# Nanobody variants against a PD-(D/E)XK nuclease family transposase

An aspartate on one helix of the target, a PD-(D/E)XK nuclease family transposase, is where the nanobody's CDR1 and CDR2 loops converge. This report describes computed structures and predicted binding effects, none of them measured.

Target sequence: MINSLQIKLHKGQLDELKDEPASLLSFLNVIFKPLSANYEQLKHALEREFRPEGSPEVTRLNFDRIKFDENTGQGSFRIVLDIDYAFGCEDLVTHKKNQTSEWTFIVDYKLLIINLYSSPFIDSRSTAEEF

Starting nanobody sequence: EVQLVESGGGLVQPGGSLRLSCAASGFEIELFKMSWVRQAPGKGLEWIGRINTSGTTNYNPSLESLVTISRDNSKNTLYLQMNSLRAEDTATYYCARGSFLFDYDNIRYYMDVWGQGTTVTVSS

Numbering runs sequentially along each chain and follows no antibody scheme. The aspartate is target Asp19. Nearby, the binder's CDR3 covers target Pro21 and forms backbone hydrogen bonds with target Ile66, Phe68 and Glu70. Each design is made from, and compared with, the working design, meaning the best so far.

Design 1. S54K replaces a CDR2 serine that hydrogen-bonds to target Asp19, and L101V shortens a CDR3 leucine resting on target Asp69. Computed binding goes down, and the starting sequence remains the working design. No reliable pose emerges, so contacts cannot explain the result, although lysine may fit poorly where a small hydroxyl meets the aspartate.

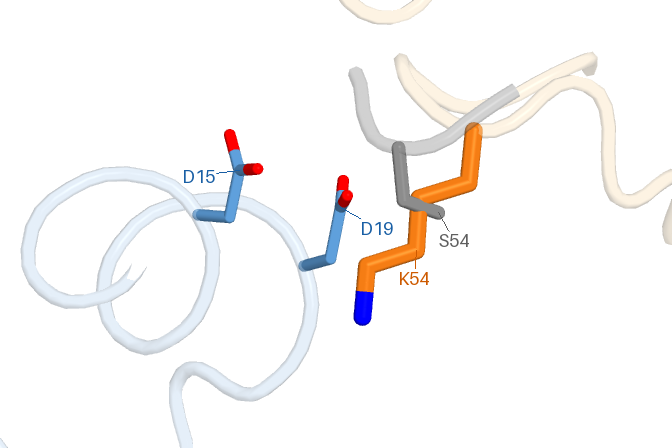
S54K beside target Asp15 and Asp19, with the old side chain gray, the new one orange and target residues blue. Here and below, any dashes link polar atoms that lie close in one sampled model; some don't hold up in repeat predictions, and the text doesn't count them.

Design 2. K33N and T53D alter binder residues that touch target Asp19, with the threonine also hydrogen-bonding to Asp15. S99N changes a neighbor of target Asn71, and F100Y adds a hydroxyl to a ring lying among target Lys18, Pro21, Phe68 and Glu70. This is a far poorer predicted binder, with no dependable placement. One plausible cause is repulsion between the new Asp53 and the target's aspartates.

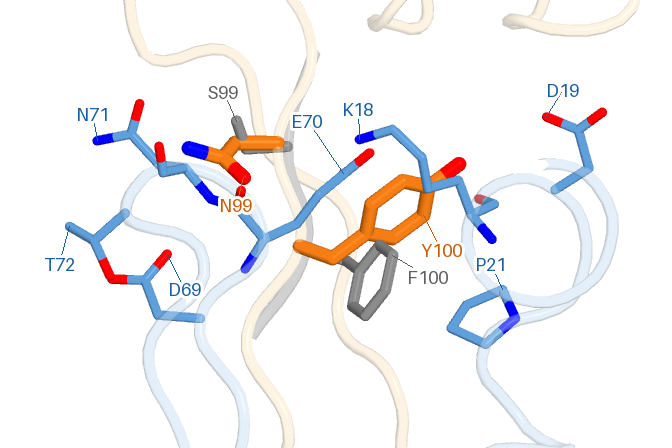
F100Y and S99N, overlaid on the earlier pose, near target Lys18, Pro21, Glu70 and Asn71.

Design 3. L101K, F102E, Y104W and I107F all fall in CDR3. Leu101 touches target Asp69, Phe102 sits against target Pro21, Leu24, Ile66 and Phe68, Tyr104 lies along target Arg65 and Lys67, and Ile107 meets target Pro21 and Ala22. The modelled interaction gets much weaker, and the pose is uncertain. Placing glutamate's charge in a nonpolar patch is probably costly, though the other mutations may contribute.

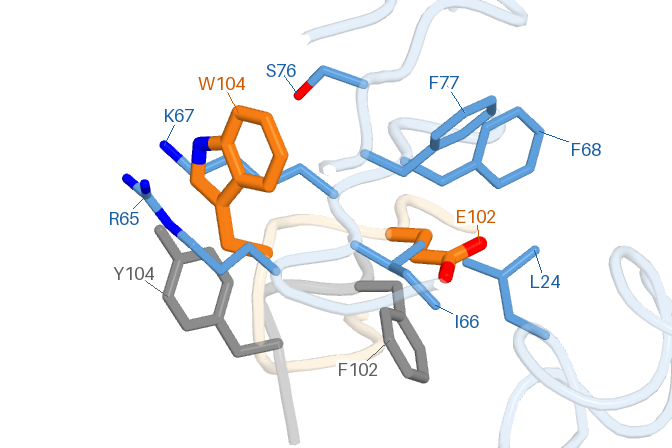
F102E and Y104W, overlaid on the earlier pose, with target Leu24, Arg65, Ile66, Lys67 and Phe68.

Design 4. N52L swaps a CDR2 asparagine lying against target Asp19 for a nonpolar residue of similar size. The variant is expected to be a much stronger binder and becomes the working design. Leu52 keeps the Asp19 contact. Elsewhere, binder Lys33 gains a salt bridge to target Glu70 and binder Asp103 reaches target Lys67, while binder Tyr110 loses its hydrogen bond to target Asp69. The asparagine makes no hydrogen bond to the target, so leucine may fill the space without the cost of burying an amide.

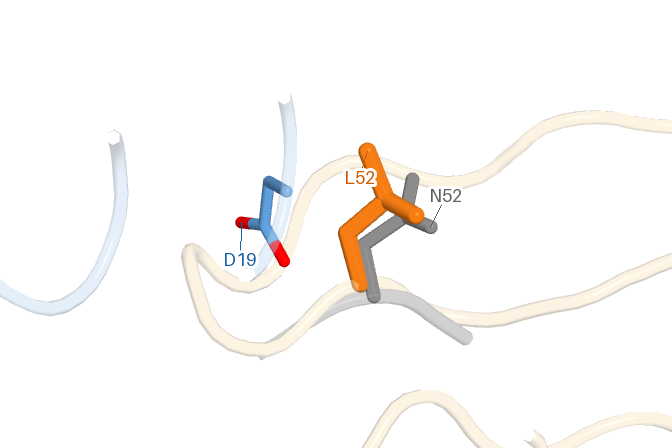
N52L next to target Asp19.

Design 5. S54Y enlarges the serine that touches target Asp15 and bonds to Asp19, while Y109K removes a CDR3 ring from target Pro21. Computed binding drops sharply, and neither mutation is kept. The model cannot settle on a complex, but crowding at the helix and poorer cover for the proline are both reasonable explanations.

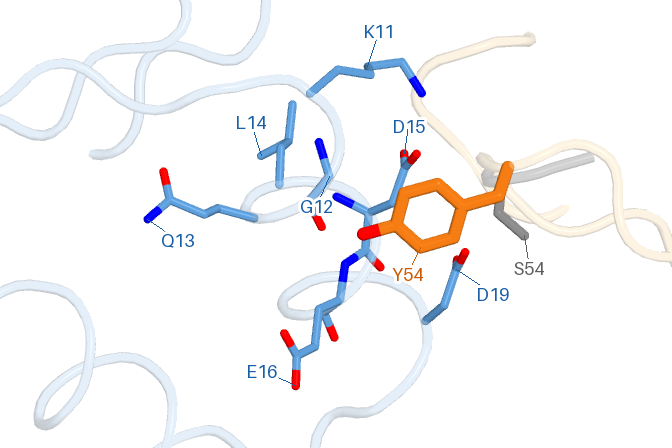
S54Y, overlaid on the earlier pose, near target Lys11, Asp15, Glu16 and Asp19.

Design 6. L31V shortens a CDR1 residue that touches target Tyr109 and bonds through its backbone to target Lys18. In CDR3, F100L replaces the ring between target Lys18 and Phe68, Y104F removes a hydroxyl near target Arg65 and Lys67, and I107D puts a charge beside target Pro21 and Ala22. The result is a much poorer predicted binder whose position is unresolved. Lost nonpolar packing around the proline may be responsible.

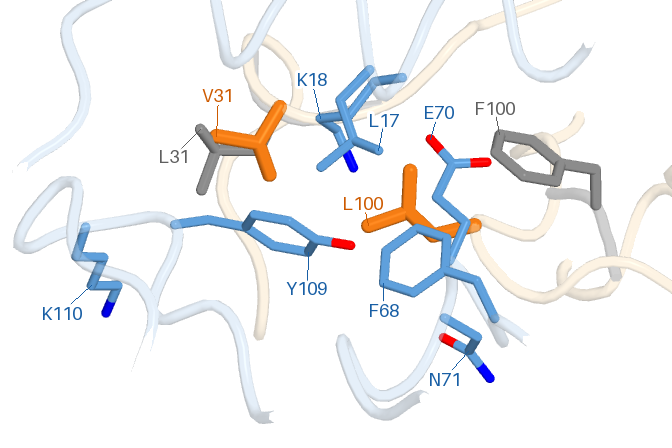
F100L and L31V, overlaid on the earlier pose, with target Lys18, Phe68, Glu70 and Tyr109.

Design 7. E28K reverses a CDR1 charge that pairs with target Lys110, and S99D changes a serine that only grazes target Glu70 and Asn71. D103A and Y104K replace the binder residues lying on target Lys67. The modelled interaction weakens greatly, leaving no trustworthy pose. Repulsion is a likely factor, since the new lysines and aspartate would each face a target residue of like charge.

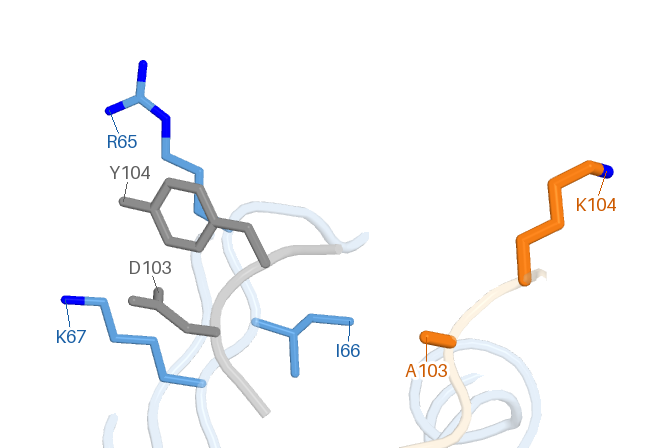
Y104K and D103A, overlaid on the earlier pose, beside target Arg65, Ile66 and Lys67.

Design 8. F100L removes the ring contacting target Lys18, Pro21, Phe68 and Glu70, and Y104D removes the one along target Arg65 and Lys67. This design is expected to be a far weaker binder. Both positions keep their backbone hydrogen bonds, but Leu100 reaches only Glu70, and Asp104 loses Lys67. CDR2 also loses its contacts with target Asp15. Leucine seems too small to span the site, and new contacts with target Asn71 apparently do not compensate.

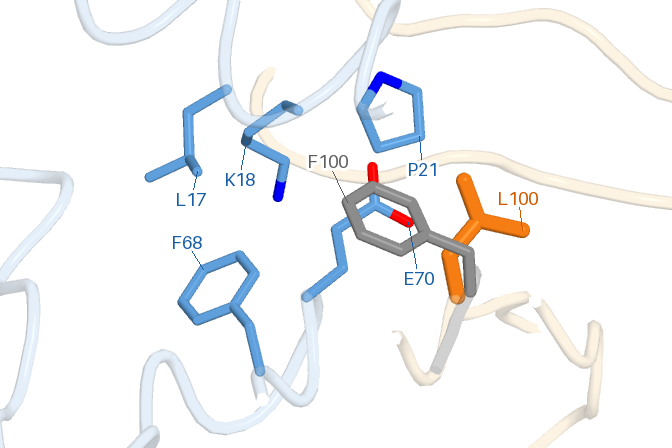
F100L among target Leu17, Lys18, Pro21, Phe68 and Glu70.

Design 9. F102Y adds a hydroxyl to the CDR3 ring that rests on target Pro21, Leu24, Ile66 and Phe68. Computed binding is essentially unchanged, and the working design stays as it is. Tyr102 repeats the same packing and the backbone bond to Phe68, although binder Asp103 slips off target Lys67. The patch appears to accept either ring.

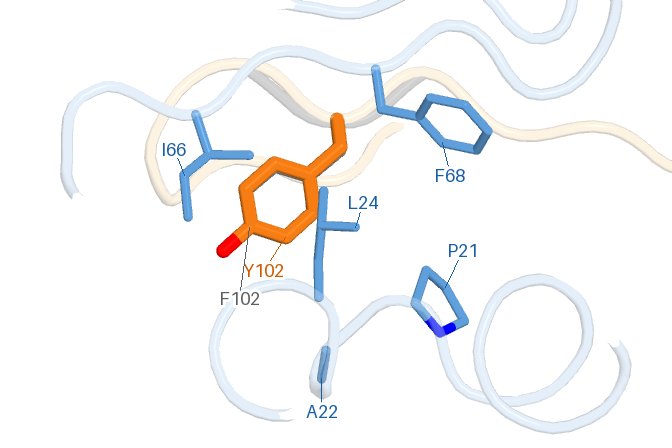
F102Y against target Pro21, Ala22, Leu24, Ile66 and Phe68.

Design 10. L31W, S99R and F100W enlarge binder residues next to target Tyr109, Asn71 and Pro21, respectively, while Y104D shortens the one along target Arg65 and Lys67. A much poorer predicted binder results. Its placement is too uncertain to assign contacts, but the added bulk may keep CDR3 from reaching its backbone partners.

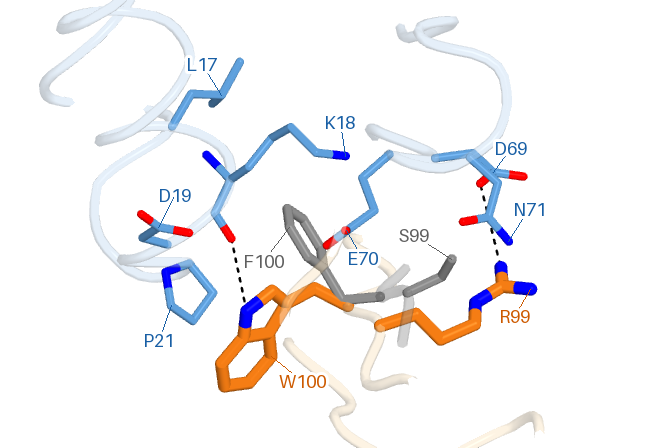
F100W and S99R near target Lys18, Pro21, Asp69, Glu70 and Asn71.

Design 11. R97D reverses the charge of a residue at the base of CDR3 that hydrogen-bonds to target Asn71. Computed binding falls steeply, and no convincing pose remains. Aspartate is probably too short to keep that bond, and it brings negative charge toward a stretch of the target that already carries Asp69 and Glu70.

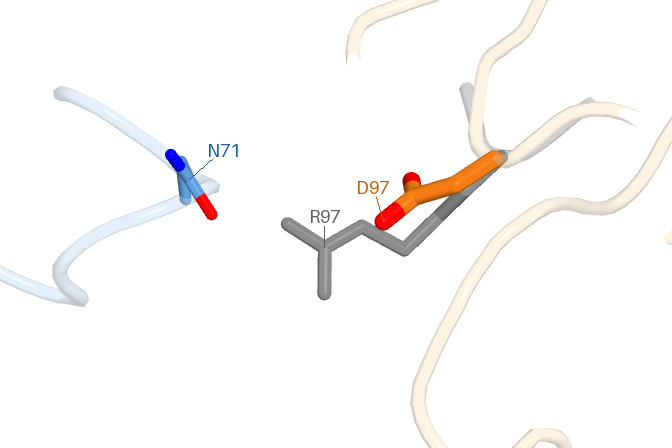
R97D, overlaid on the earlier pose, with target Asn71.

Design 12. L52E and T53N change CDR2 residues in contact with target Asp19. F102M replaces the ring on target Leu24 and Ile66, and Y104A trims the side chain along target Arg65 and Lys67. The modelled interaction becomes far weaker, with no well-defined complex. An acid beside Asp19 and reduced CDR3 packing could each play a part.

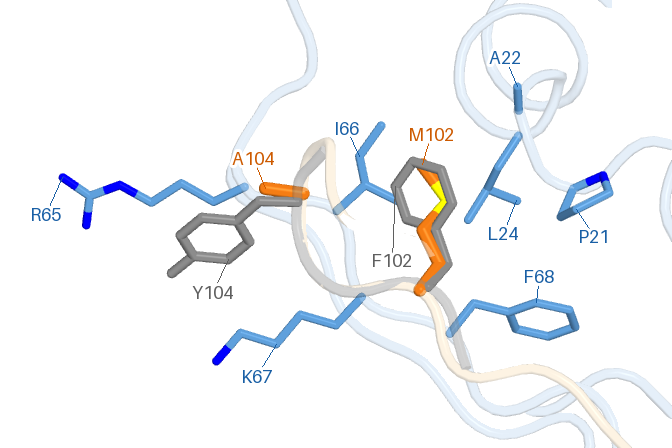
F102M and Y104A with target Pro21, Leu24, Arg65, Ile66, Lys67 and Phe68.

Design 13. L31Q and L52H put polar side chains in place of the leucines touching target Tyr109 and Asp19. The variant is expected to be a weaker binder. Both new residues keep the old contacts, but the salt bridge from binder Lys33 to target Glu70 disappears, as do contacts made by binder Ser54 and Asp103. Together with design 4, this suggests that position 52 prefers a nonpolar residue, though Gln31 may share the blame.

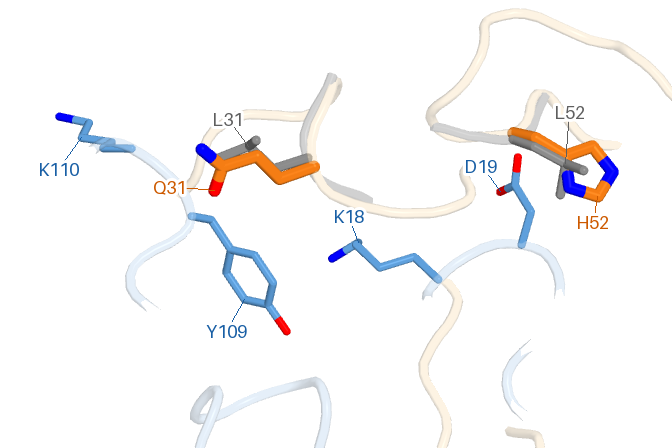
L31Q and L52H beside target Lys18, Asp19, Tyr109 and Lys110.

Design 14. F32W enlarges a CDR1 ring that only brushes target Lys18 and Asn71, and R97T removes the arginine bonded to Asn71. Computed binding goes up, and both mutations join Leu52 in the working design. Trp32 lies against target Glu70, Asn71 and Tyr109, while binder Leu31 leaves that tyrosine and Thr97 makes no lasting target contact. The larger ring plausibly fills a gap and makes up for the lost hydrogen bond.

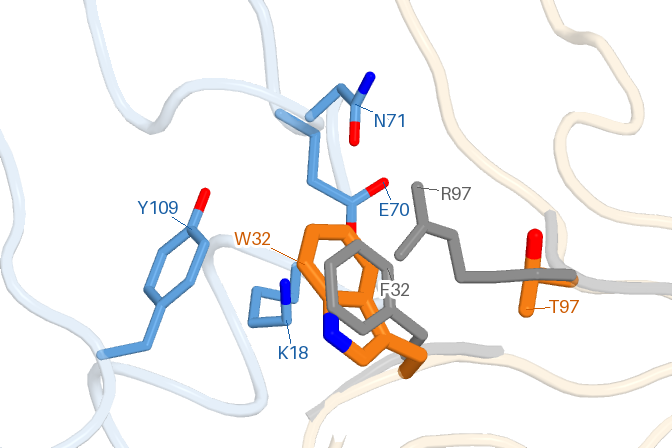
F32W and R97T with target Lys18, Glu70, Asn71 and Tyr109.

Design 15. F100K puts a flexible, charged chain in place of the ring among target Lys18, Pro21, Phe68 and Glu70. This mutation alone gives a far poorer predicted binder, which cannot be placed reliably. Lysine presumably loses the broad packing of the ring while bringing a like charge close to Lys18.

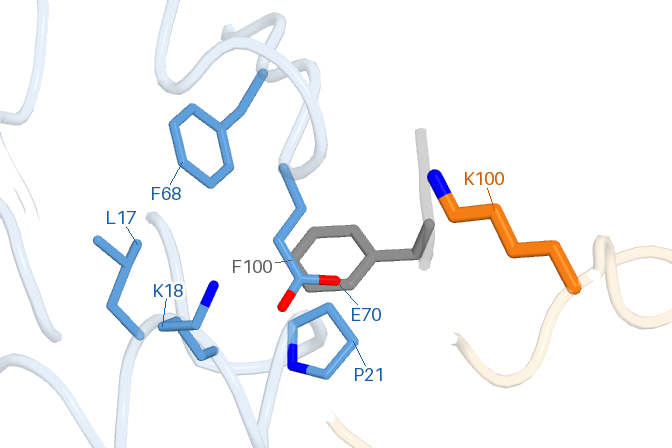
F100K, overlaid on the earlier pose, among target Lys18, Pro21, Phe68 and Glu70.

Design 16. W32F restores phenylalanine where tryptophan contacts target Glu70, Asn71 and Tyr109, leaving binder Thr97 in place. The modelled interaction gets much weaker, so Trp32 stays. Phe32 again only skims target Lys18 and Asn71, and regained contacts from binder Leu31 and Tyr110 do not offset the loss. This isolates the value of tryptophan alongside Thr97 and suggests that it drives the gain in design 14.

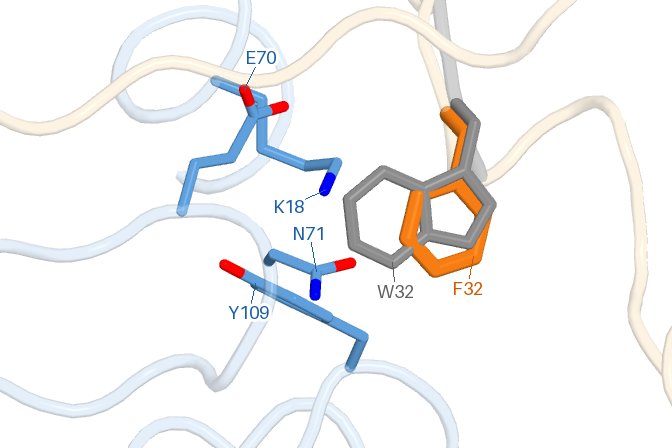
W32F near target Lys18, Glu70, Asn71 and Tyr109.

Design 17. T53Y and S54R enlarge the small CDR2 hydroxyl residues that engage target Asp15 and Asp19. Computed binding goes down by a wide margin. Arg54 forms a salt bridge with Asp19, but Tyr53 lacks the threonine's side-chain hydrogen bonds. Binder Trp32 also loses target Glu70 and Tyr109, and the binder's own Tyr109 leaves target Pro21. The bulkier pair may push neighboring loops out of position.

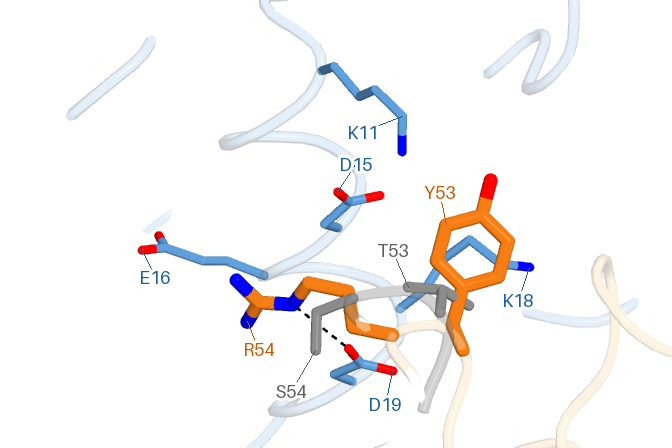
T53Y and S54R beside target Lys11, Asp15, Glu16, Lys18 and Asp19.

Design 18. E28D shortens a residue now scarcely touching target Lys110, and F102Y alters the ring on target Pro21, Leu24 and Ile66. Y104Q replaces the tyrosine along target Arg65 and Lys67, and D105G changes a CDR3 residue with no stable target contact. This is a better predicted binder, and all four mutations are kept. Asp28, Tyr102 and Gly105 behave like their predecessors, while Gln104 loses Lys67 but retains Arg65 and the backbone bond to Ile66. Binder Leu31 regains target Tyr109, and the backbone of binder Thr53 bonds to target Lys11. These contacts do not tie the gain to any one mutation, although glycine may ease the loop's turn.

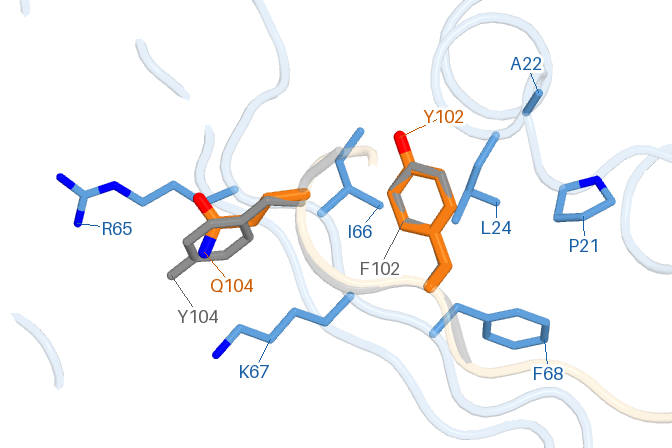
F102Y and Y104Q with target Pro21, Leu24, Arg65, Ile66, Lys67 and Phe68.

Design 18 is the best of the series and is expected to be a much stronger binder than the start. It carries E28D, F32W, N52L, R97T, F102Y, Y104Q and D105G.

Final nanobody sequence: EVQLVESGGGLVQPGGSLRLSCAASGFDIELWKMSWVRQAPGKGLEWIGRILTSGTTNYNPSLESLVTISRDNSKNTLYLQMNSLRAEDTATYYCATGSFLYDQGNIRYYMDVWGQGTTVTVSS

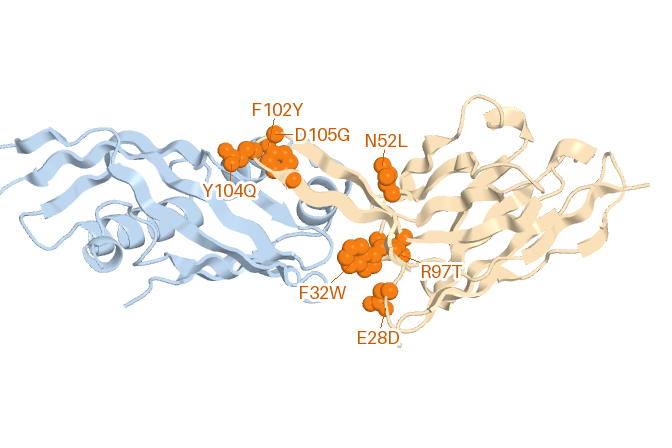
The whole final complex, with the target pale blue, the binder pale orange and side chains that differ from the start as orange spheres.

Against this target, the predictions favor a CDR3 that pairs its backbone with target Ile66, Phe68 and Glu70 and surrounds target Pro21 with nonpolar side chains. That means phenylalanine at binder position 100 and phenylalanine or tyrosine at 102, supported by binder Ile107 and Tyr109. Position 104 need not be aromatic, since glutamine serves in the final combination. In CDR1, tryptophan at 32 is favored for its reach to target Glu70, Asn71 and Tyr109. Around target Asp19, the preferred arrangement is leucine at binder position 52 followed by small hydroxyl residues at 53 and 54.

The predictions disfavor lysine at binder position 100, aspartate at 97, and a return to phenylalanine at 32 once Arg97 is gone. With less certainty, because the mutations come in groups, they also disfavor bulky residues at 53 and 54, other replacements for Phe100, and acidic side chains facing either the target's aspartates or the nonpolar patch around its Pro21.